# Designing a minibinder against a beta-lactamase hydrolase-like protein

The target is a beta-lactamase hydrolase-like protein from Alphaproteobacteria.

Target sequence: MTYSNITDTYAVSGQITPADLAGIKAAGFGTVICNRPDAENPPALQAEAMRAEAEAEGLAFVDNPFSHQSFSLDLVDRQTEALAAADGPVFAYCASGNRCSVLWAMGRVKSGEMTPEAAINSAAEAGYDLSGLKMQLSALAPG

Starting binder sequence: MLNEEEINELQKELFKIMKSLGFSTEEVQSYLLYGYLGDDDGYDQEKFSKYLISLLKEFKKKKNQ

Co-folded model of the target and the binder:
């Protein structure tokens, strides 16, 4: 399976399977975040099943589902809180990694840790084009 | 298809119009992110442009009613 490092401590991926979790642990990750709603997945890939398998491998598991139709800033805050609480690198997944990248970028800009351009550039180096969100990211920046 | 600067300017205009119609900031963000995310296959600037133009037409019409 493949994943993309947005930073030294945050990686994103498309959908994973339970079989991938041992490799994620072996790669040095401590926390897995699911950003994909259960409605998009068969039961074996839904958050409850993935949590059980992640915890069996010694990974902390966070469920923060981001649906296309229902964005709120709570999603951004929960992603940021999970990053702050994590012991070591965080592995986030959704269908493609795009939603994971959006929540990360919004959180970093909202906190003031990164400018919108820096967040867009970091995601672009990992293969995620967030340029269409420049206005939205700028609106979140502390002023 | 709109270029990056036009896409950002159009999103600013939509924010103004939708806020004037009573949408919350989060509701506007949800509409814009819906169009940005599309089919979740990666960012498609042409599809996003078409979505934004269509949305602007819809909300300009509502404001004038």
């Amino acid at each position: 399976m493949t994943y993309s490092n947005i930073t030294d401590t945050y990686a994103v991926s498309g959908q994973i399977t339970p079989a991938d979790l041992a490799g994620i642990k072996a790669a040095g990750f401590g926390t897995v975040i699911c950003n994909r709603p259960d409605a998009e997945n068969p039961p074996a890939l839904q958050a409850e099943a993935m949590r059980a398998e992640a915890e069996a491998e010694g990974l902390a598991f966070v469920d923060n589902p981001f649906s296309h139709q229902s964005f709120s800033l709570d999603l951004v805050d929960r992603q940021t809180e999970a990053l702050a609480a994590a012991d070591g690198p965080v592995f986030a997944y959704c269908a493609s990694g795009n939603r994971c990248s959006v929540l990360w970028a919004m959180g970093r800009v909202k906190s003031g840790e990164m400018t919108p351009e820096a967040a867009i550039n970091s995601a672009a180096e990992a293969g995620y084009d967030l340029s269409g969100l420049k206005m939205q990211l700028s609106a979140l920046a502390p002023g | 298809m709109l270029n990056e600067e036009e896409i950002n300017e159009l999103q600013k205009e939509l924010f103004k119009i939708m806020k004037s119609l009573g949408f919350s900031t989060e509701e506007v963000q949800s509409y814009l992110l819906y169009g940005y995310l599309g089919d979740d296959d990666g960012y498609d600037q042409e599809k996003f442009s078409k979505y934004l133009i269509s949305l602007l037409k819809e909300f300009k019409k509502k404001k004038n009613q």

Every structure and binding outcome here comes from computation, not from laboratory measurement.

## Y36->F

Problem: Binder Y36, in helix 2, lies against target L130, G132 and L133 and hydrogen-bonds to the backbone of D129. What happens when phenylalanine removes its hydroxyl?

Solution: The design is predicted to bind better and becomes the incumbent. F36 gives up the hydrogen bond but keeps the packing. This largely nonpolar patch probably values the ring, while the hydroxyl may not repay the cost of leaving water.

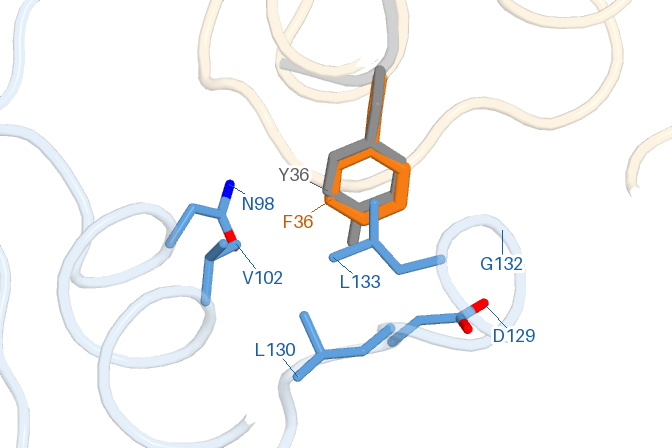
Y36->F near target D129, L130, G132 and L133, with the old side chain in gray, the new one in orange and target residues in blue. In every panel, a dashed line is a polar contact in that particular model; the description keeps to bonds found in a majority of the models.

## N8->F

Problem: In binder helix 1, N8 touches target M135 and hydrogen-bonds to its backbone. How does phenylalanine compare?

Solution: It is superior by the score, so F8 joins F36 in the incumbent. The hydrogen bond disappears, and the ring rests on K134 as well as M135. Methionine and the hydrocarbon stem of lysine likely make a good surface for an aromatic group.

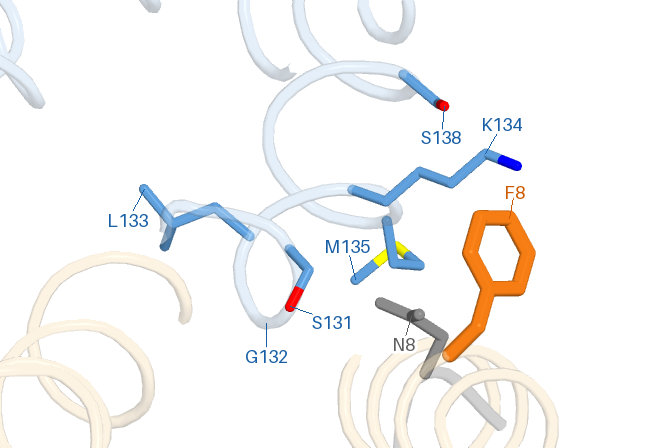
N8->F beside target K134, M135 and S138.

## F15->Y

Problem: Binder F15, farther along helix 1, also leans on target M135. Does adding a hydroxyl matter?

Solution: Predicted binding is about the same, and F15 stays. Y15 still meets M135, and its hydroxyl finds no steady partner on the target, suggesting that the ring does the work in both.

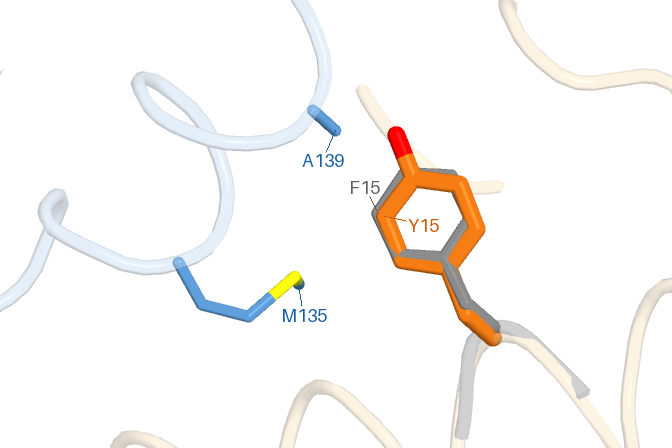
F15->Y with target M135 and A139.

## Q29->I

Problem: Binder Q29, in helix 2, sits against target F71. What does a branched, nonpolar isoleucine do here?

Solution: The mutation is predicted to boost binding and is carried forward. I29 keeps F71 and also reaches Q136 and L140. Nearby, binder L33 trades its contacts with target L133 and Q136 for F66 and V102. Isoleucine seems to fit these hydrophobic surroundings better than an amide, and the change around L33 may contribute.

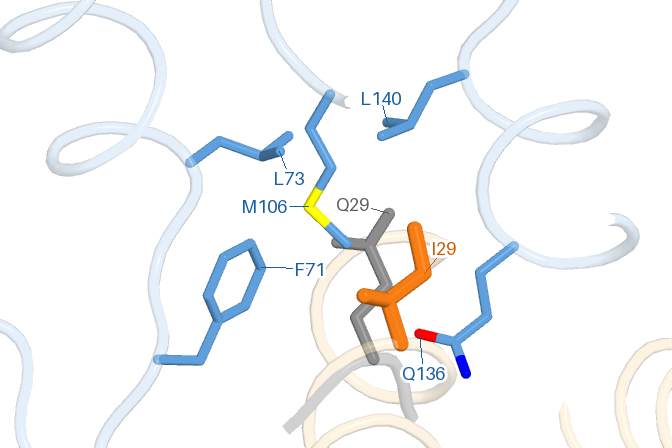
Q29->I among target F71, L73, M106, Q136 and L140.

## K12->A

Problem: Binder K12 is another helix 1 residue touching target M135. What follows from trimming it to alanine?

Solution: The score hardly moves, and the incumbent keeps K12. Alanine still touches M135, so the long chain and its charge appear dispensable.

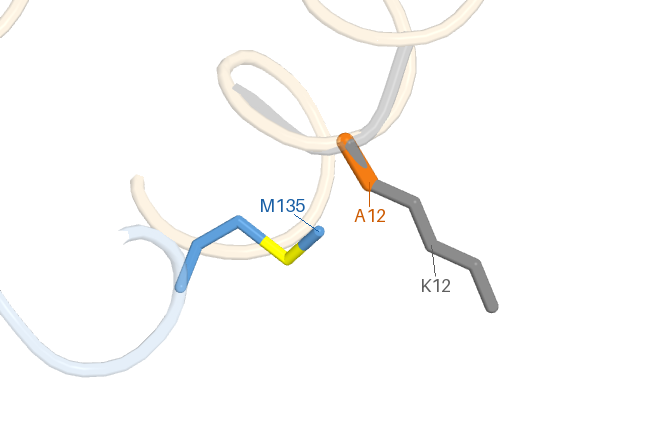
K12->A next to target M135.

## Q45->P

Problem: Binder Q45, in helix 3, has no lasting contact with the target. Does proline change the prediction?

Solution: The design is level with the incumbent and is not adopted. P45 makes no lasting contact either. Proline often disturbs helices, but any local effect here apparently spares the interface.

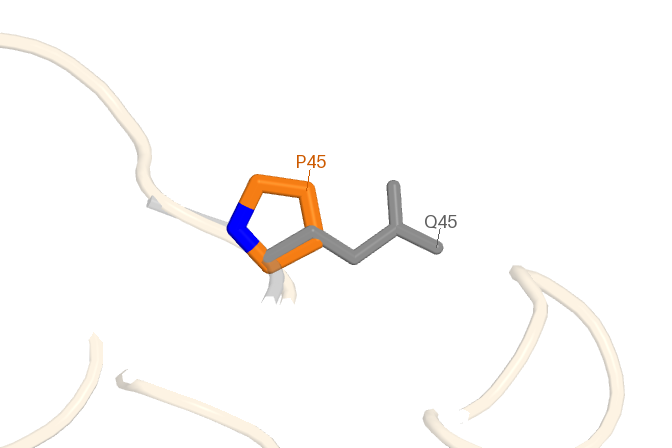
Q45->P, with no target residue close enough to draw.

## L32->A

Problem: Binder L32, in helix 2, rests on target Q136. Is alanine equivalent?

Solution: The design is predicted to bind worse, so L32 remains. A32 still touches Q136, while binder L33 regains target L133 and the binder's loop residue D40 loses a hydrogen bond to target N98. Leucine's nonpolar bulk probably covers Q136 more fully or helps support the binder's own fold.

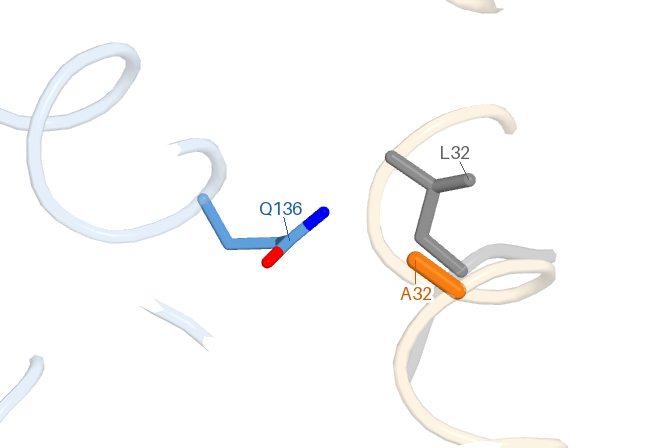
L32->A beside target Q136.

## F36->V

Problem: The incumbent's F36 covers target L130, G132 and L133. How does a smaller hydrophobic residue, valine, fare?

Solution: Valine is inferior by the score and is dropped. It reaches G132 and L133 but not L130. Binder L33 picks up L133, and D40 loses touch with target H68 and N98. The site seems to need a ring's reach, and valine's modest helix propensity may add to the cost.

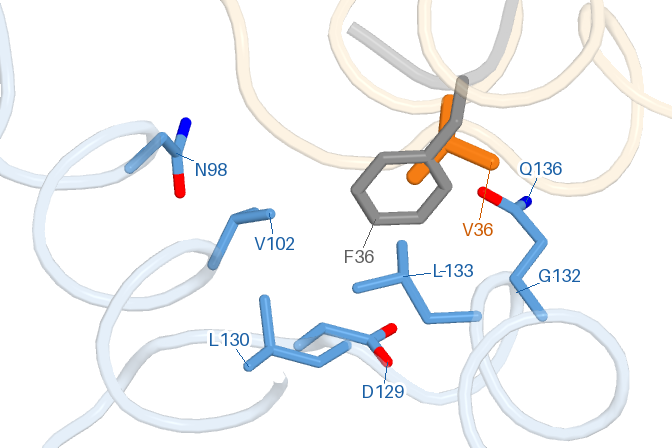
F36->V near target L130, G132 and L133.

## E26->K

Problem: In helix 2, binder E26 contacts target S72 and L73 and hydrogen-bonds to the L73 backbone. What does reversing its charge do?

Solution: Lysine is predicted to diminish binding, and E26 stays. K26 retains only the packing against L73. Binder I29 loses target Q136 and D40 loses N98, although Y34 gains H68. A positive group may sit poorly beside backbone that was likely donating a hydrogen bond to glutamate.

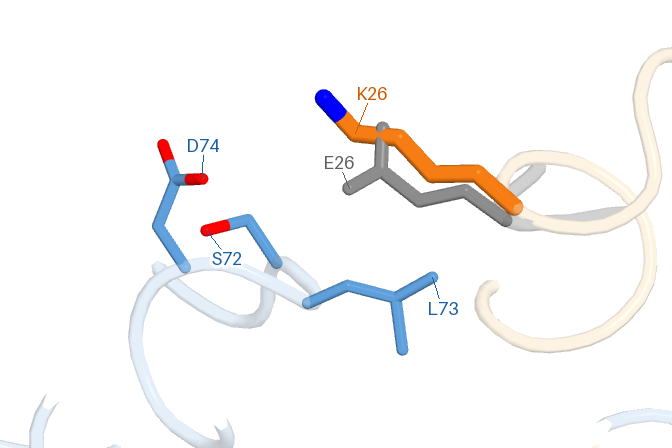
E26->K alongside target S72, L73 and D74.

## E26->I

Problem: What if the same binder glutamate, with its S72 contact and L73 hydrogen bond, becomes isoleucine?

Solution: Predicted binding is essentially unchanged, and the incumbent stands. I26 lies against target F71 and L73, which may compensate for the missing hydrogen bond. Negative charge is therefore not required. The bond from binder D40 to target N98 vanishes here too, so its loss alone is a poor explanation for the drops seen earlier.

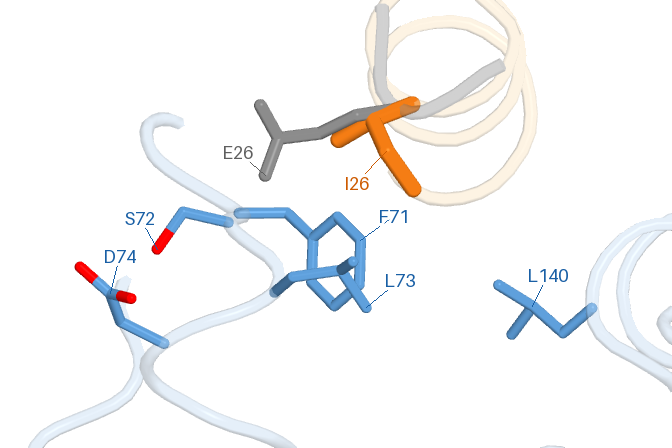
E26->I near target F71, S72 and L73.

## E4->Q

Problem: Binder E4, early in helix 1, only grazes target S131. Does its neutral counterpart, glutamine, make a difference?

Solution: The two designs score about equally, and E4 is retained. Q4 touches S131 and hydrogen-bonds to it, but such a bond at the edge of an interface probably just replaces one with water.

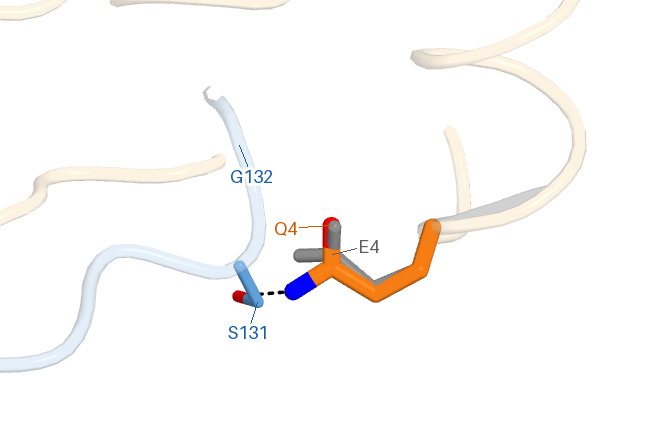
E4->Q with target S131 and G132.

## F8->K

Problem: The ring of binder F8 lies on target K134 and M135. How does lysine perform in its place?

Solution: This design is predicted to bind worse and is set aside. K8 scarcely brushes M135 and no longer meets K134. Binder D40 also exchanges its bond to target N98 for a backbone hydrogen bond to S96. As with asparagine, the likely shortfall is nonpolar coverage, perhaps compounded by repulsion from K134.

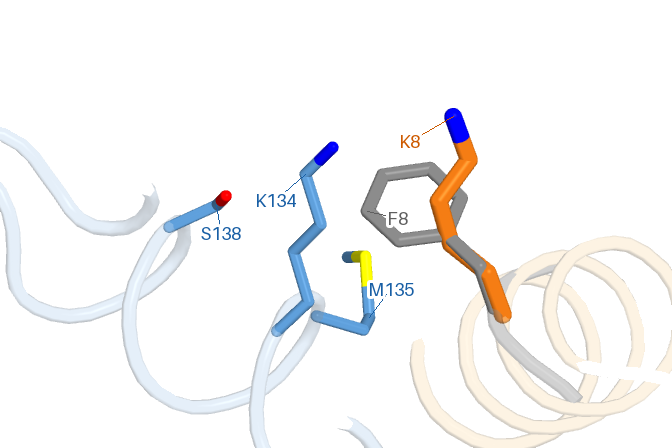
F8->K beside target K134, M135 and S138.

## I29->E

Problem: Binder I29 nestles against target F71, Q136 and L140. What is the effect of glutamate?

Solution: The design is far inferior by the score, leaving I29 in place. E29 touches only F71, and binder L33 swaps target F66 and V102 for L133. Isoleucine, glutamine and glutamate rank in that order, suggesting a site that rewards hydrophobicity and penalizes a buried charge.

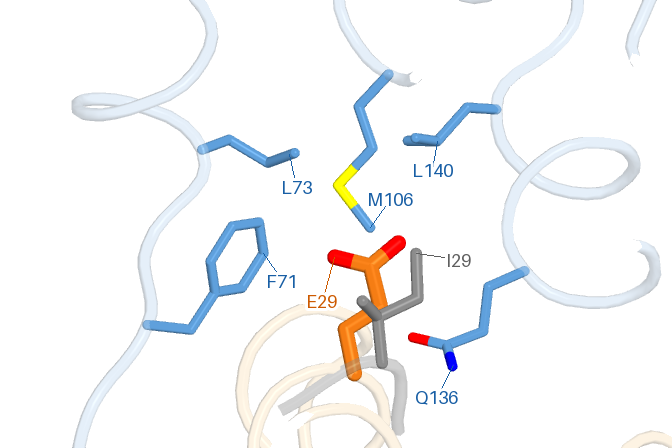
I29->E among target F71, Q136 and L140.

## S30->A

Problem: Binder S30, in helix 2, hydrogen-bonds to the backbone of target F71. What happens without its hydroxyl?

Solution: The prediction is a tie, so S30 is kept. A30 rests against F71, and binder Y34 gains a contact with target H68. The new packing and alanine's affinity for helical structure may offset the lost bond.

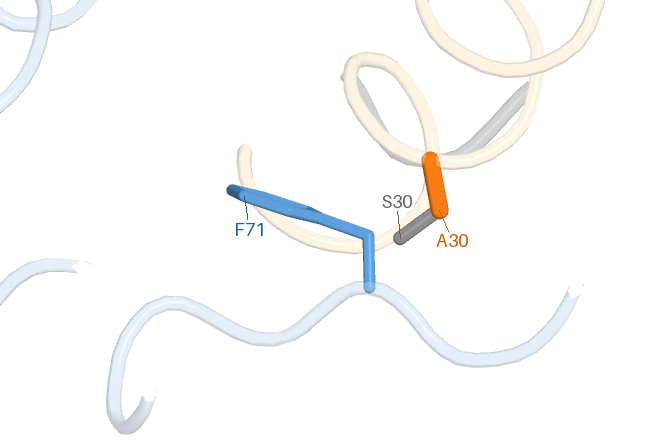
S30->A next to target F71.

## F15->P

Problem: In the incumbent, binder F15 contacts target M135 and A139. How does proline behave at this helix 1 position?

Solution: The design is predicted to bind far worse and is discarded. No reliable bound arrangement emerges, so its contacts cannot be read. Proline removes the ring and a backbone hydrogen bond donor, plausibly distorting a helix that, unlike the site of Q45, directly faces the target.

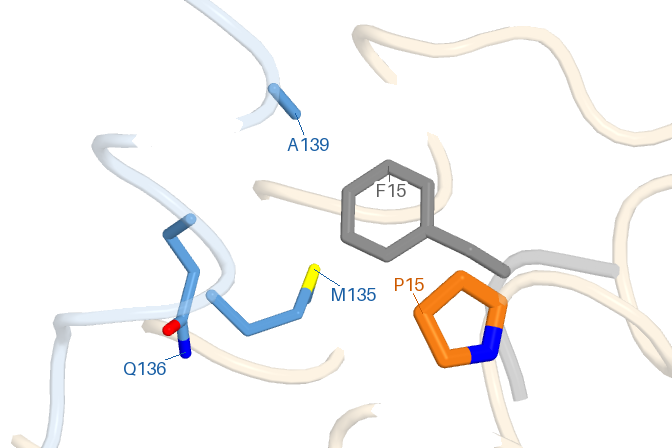
F15->P near target M135, Q136 and A139.

## L32->D

Problem: Binder L32 still lies against target Q136. What does aspartate, short and negatively charged, do there?

Solution: It is predicted to diminish binding sharply, and the model cannot place the binder with confidence. Like alanine, aspartate lacks leucine's nonpolar bulk. Its charge and low helix propensity may explain the heavier penalty. The incumbent keeps L32.

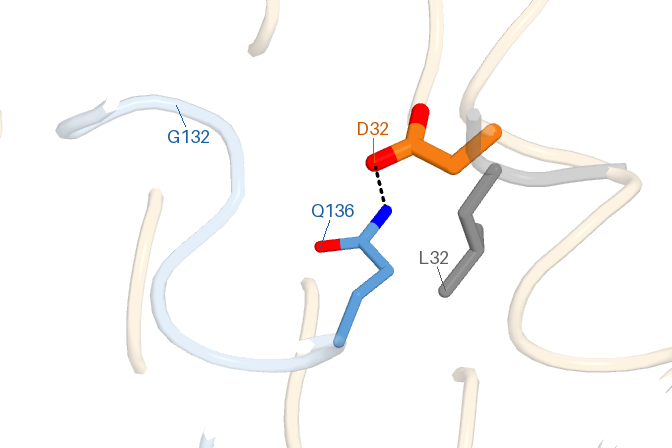
L32->D with target G132 and Q136.

## The final design

The best design carries N8->F/Q29->I/Y36->F. It is predicted to bind far better than the starting design, with a confidently modelled interface.

Final binder sequence: MLNEEEIFELQKELFKIMKSLGFSTEEVISYLLYGFLGDDDGYDQEKFSKYLISLLKEFKKKKNQ

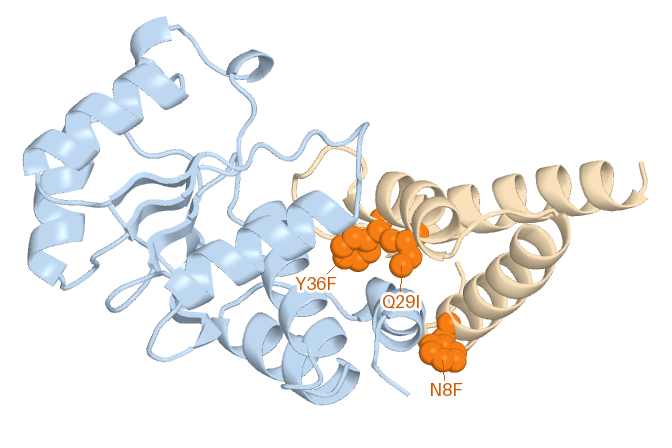
The final complex, with the target in pale blue, the binder in pale orange and the side chains that differ from the start as orange spheres.

## What this target wants

The predictions favor well-fitted nonpolar side chains on the binder's first two helices. Helix 2 calls for a branched hydrophobe at 29 against target F71, Q136 and L140, leucine's bulk at 32 against Q136, and phenylalanine at 36 over L130, G132 and L133. Helix 1 does best with a ring at 8 against target K134 and M135, and accepts phenylalanine or tyrosine at 15.

Binder L33 and L37 extend the modelled packing to target F66, Q11 hydrogen-bonds to target G132 and Q136, and D40 forms a salt bridge with target R99. None was mutated, so their importance is untested.

Binder positions 4, 12, 30 and 45 tolerate the substitutions tried, and 26 accepts glutamate or isoleucine. The predictions argue against lysine at 8 or 26, smaller side chains at 32 or 36, and especially acidic residues at 29 or 32 and proline at 15. Across these designs, nonpolar fit tracks predicted binding better than any individual hydrogen bond.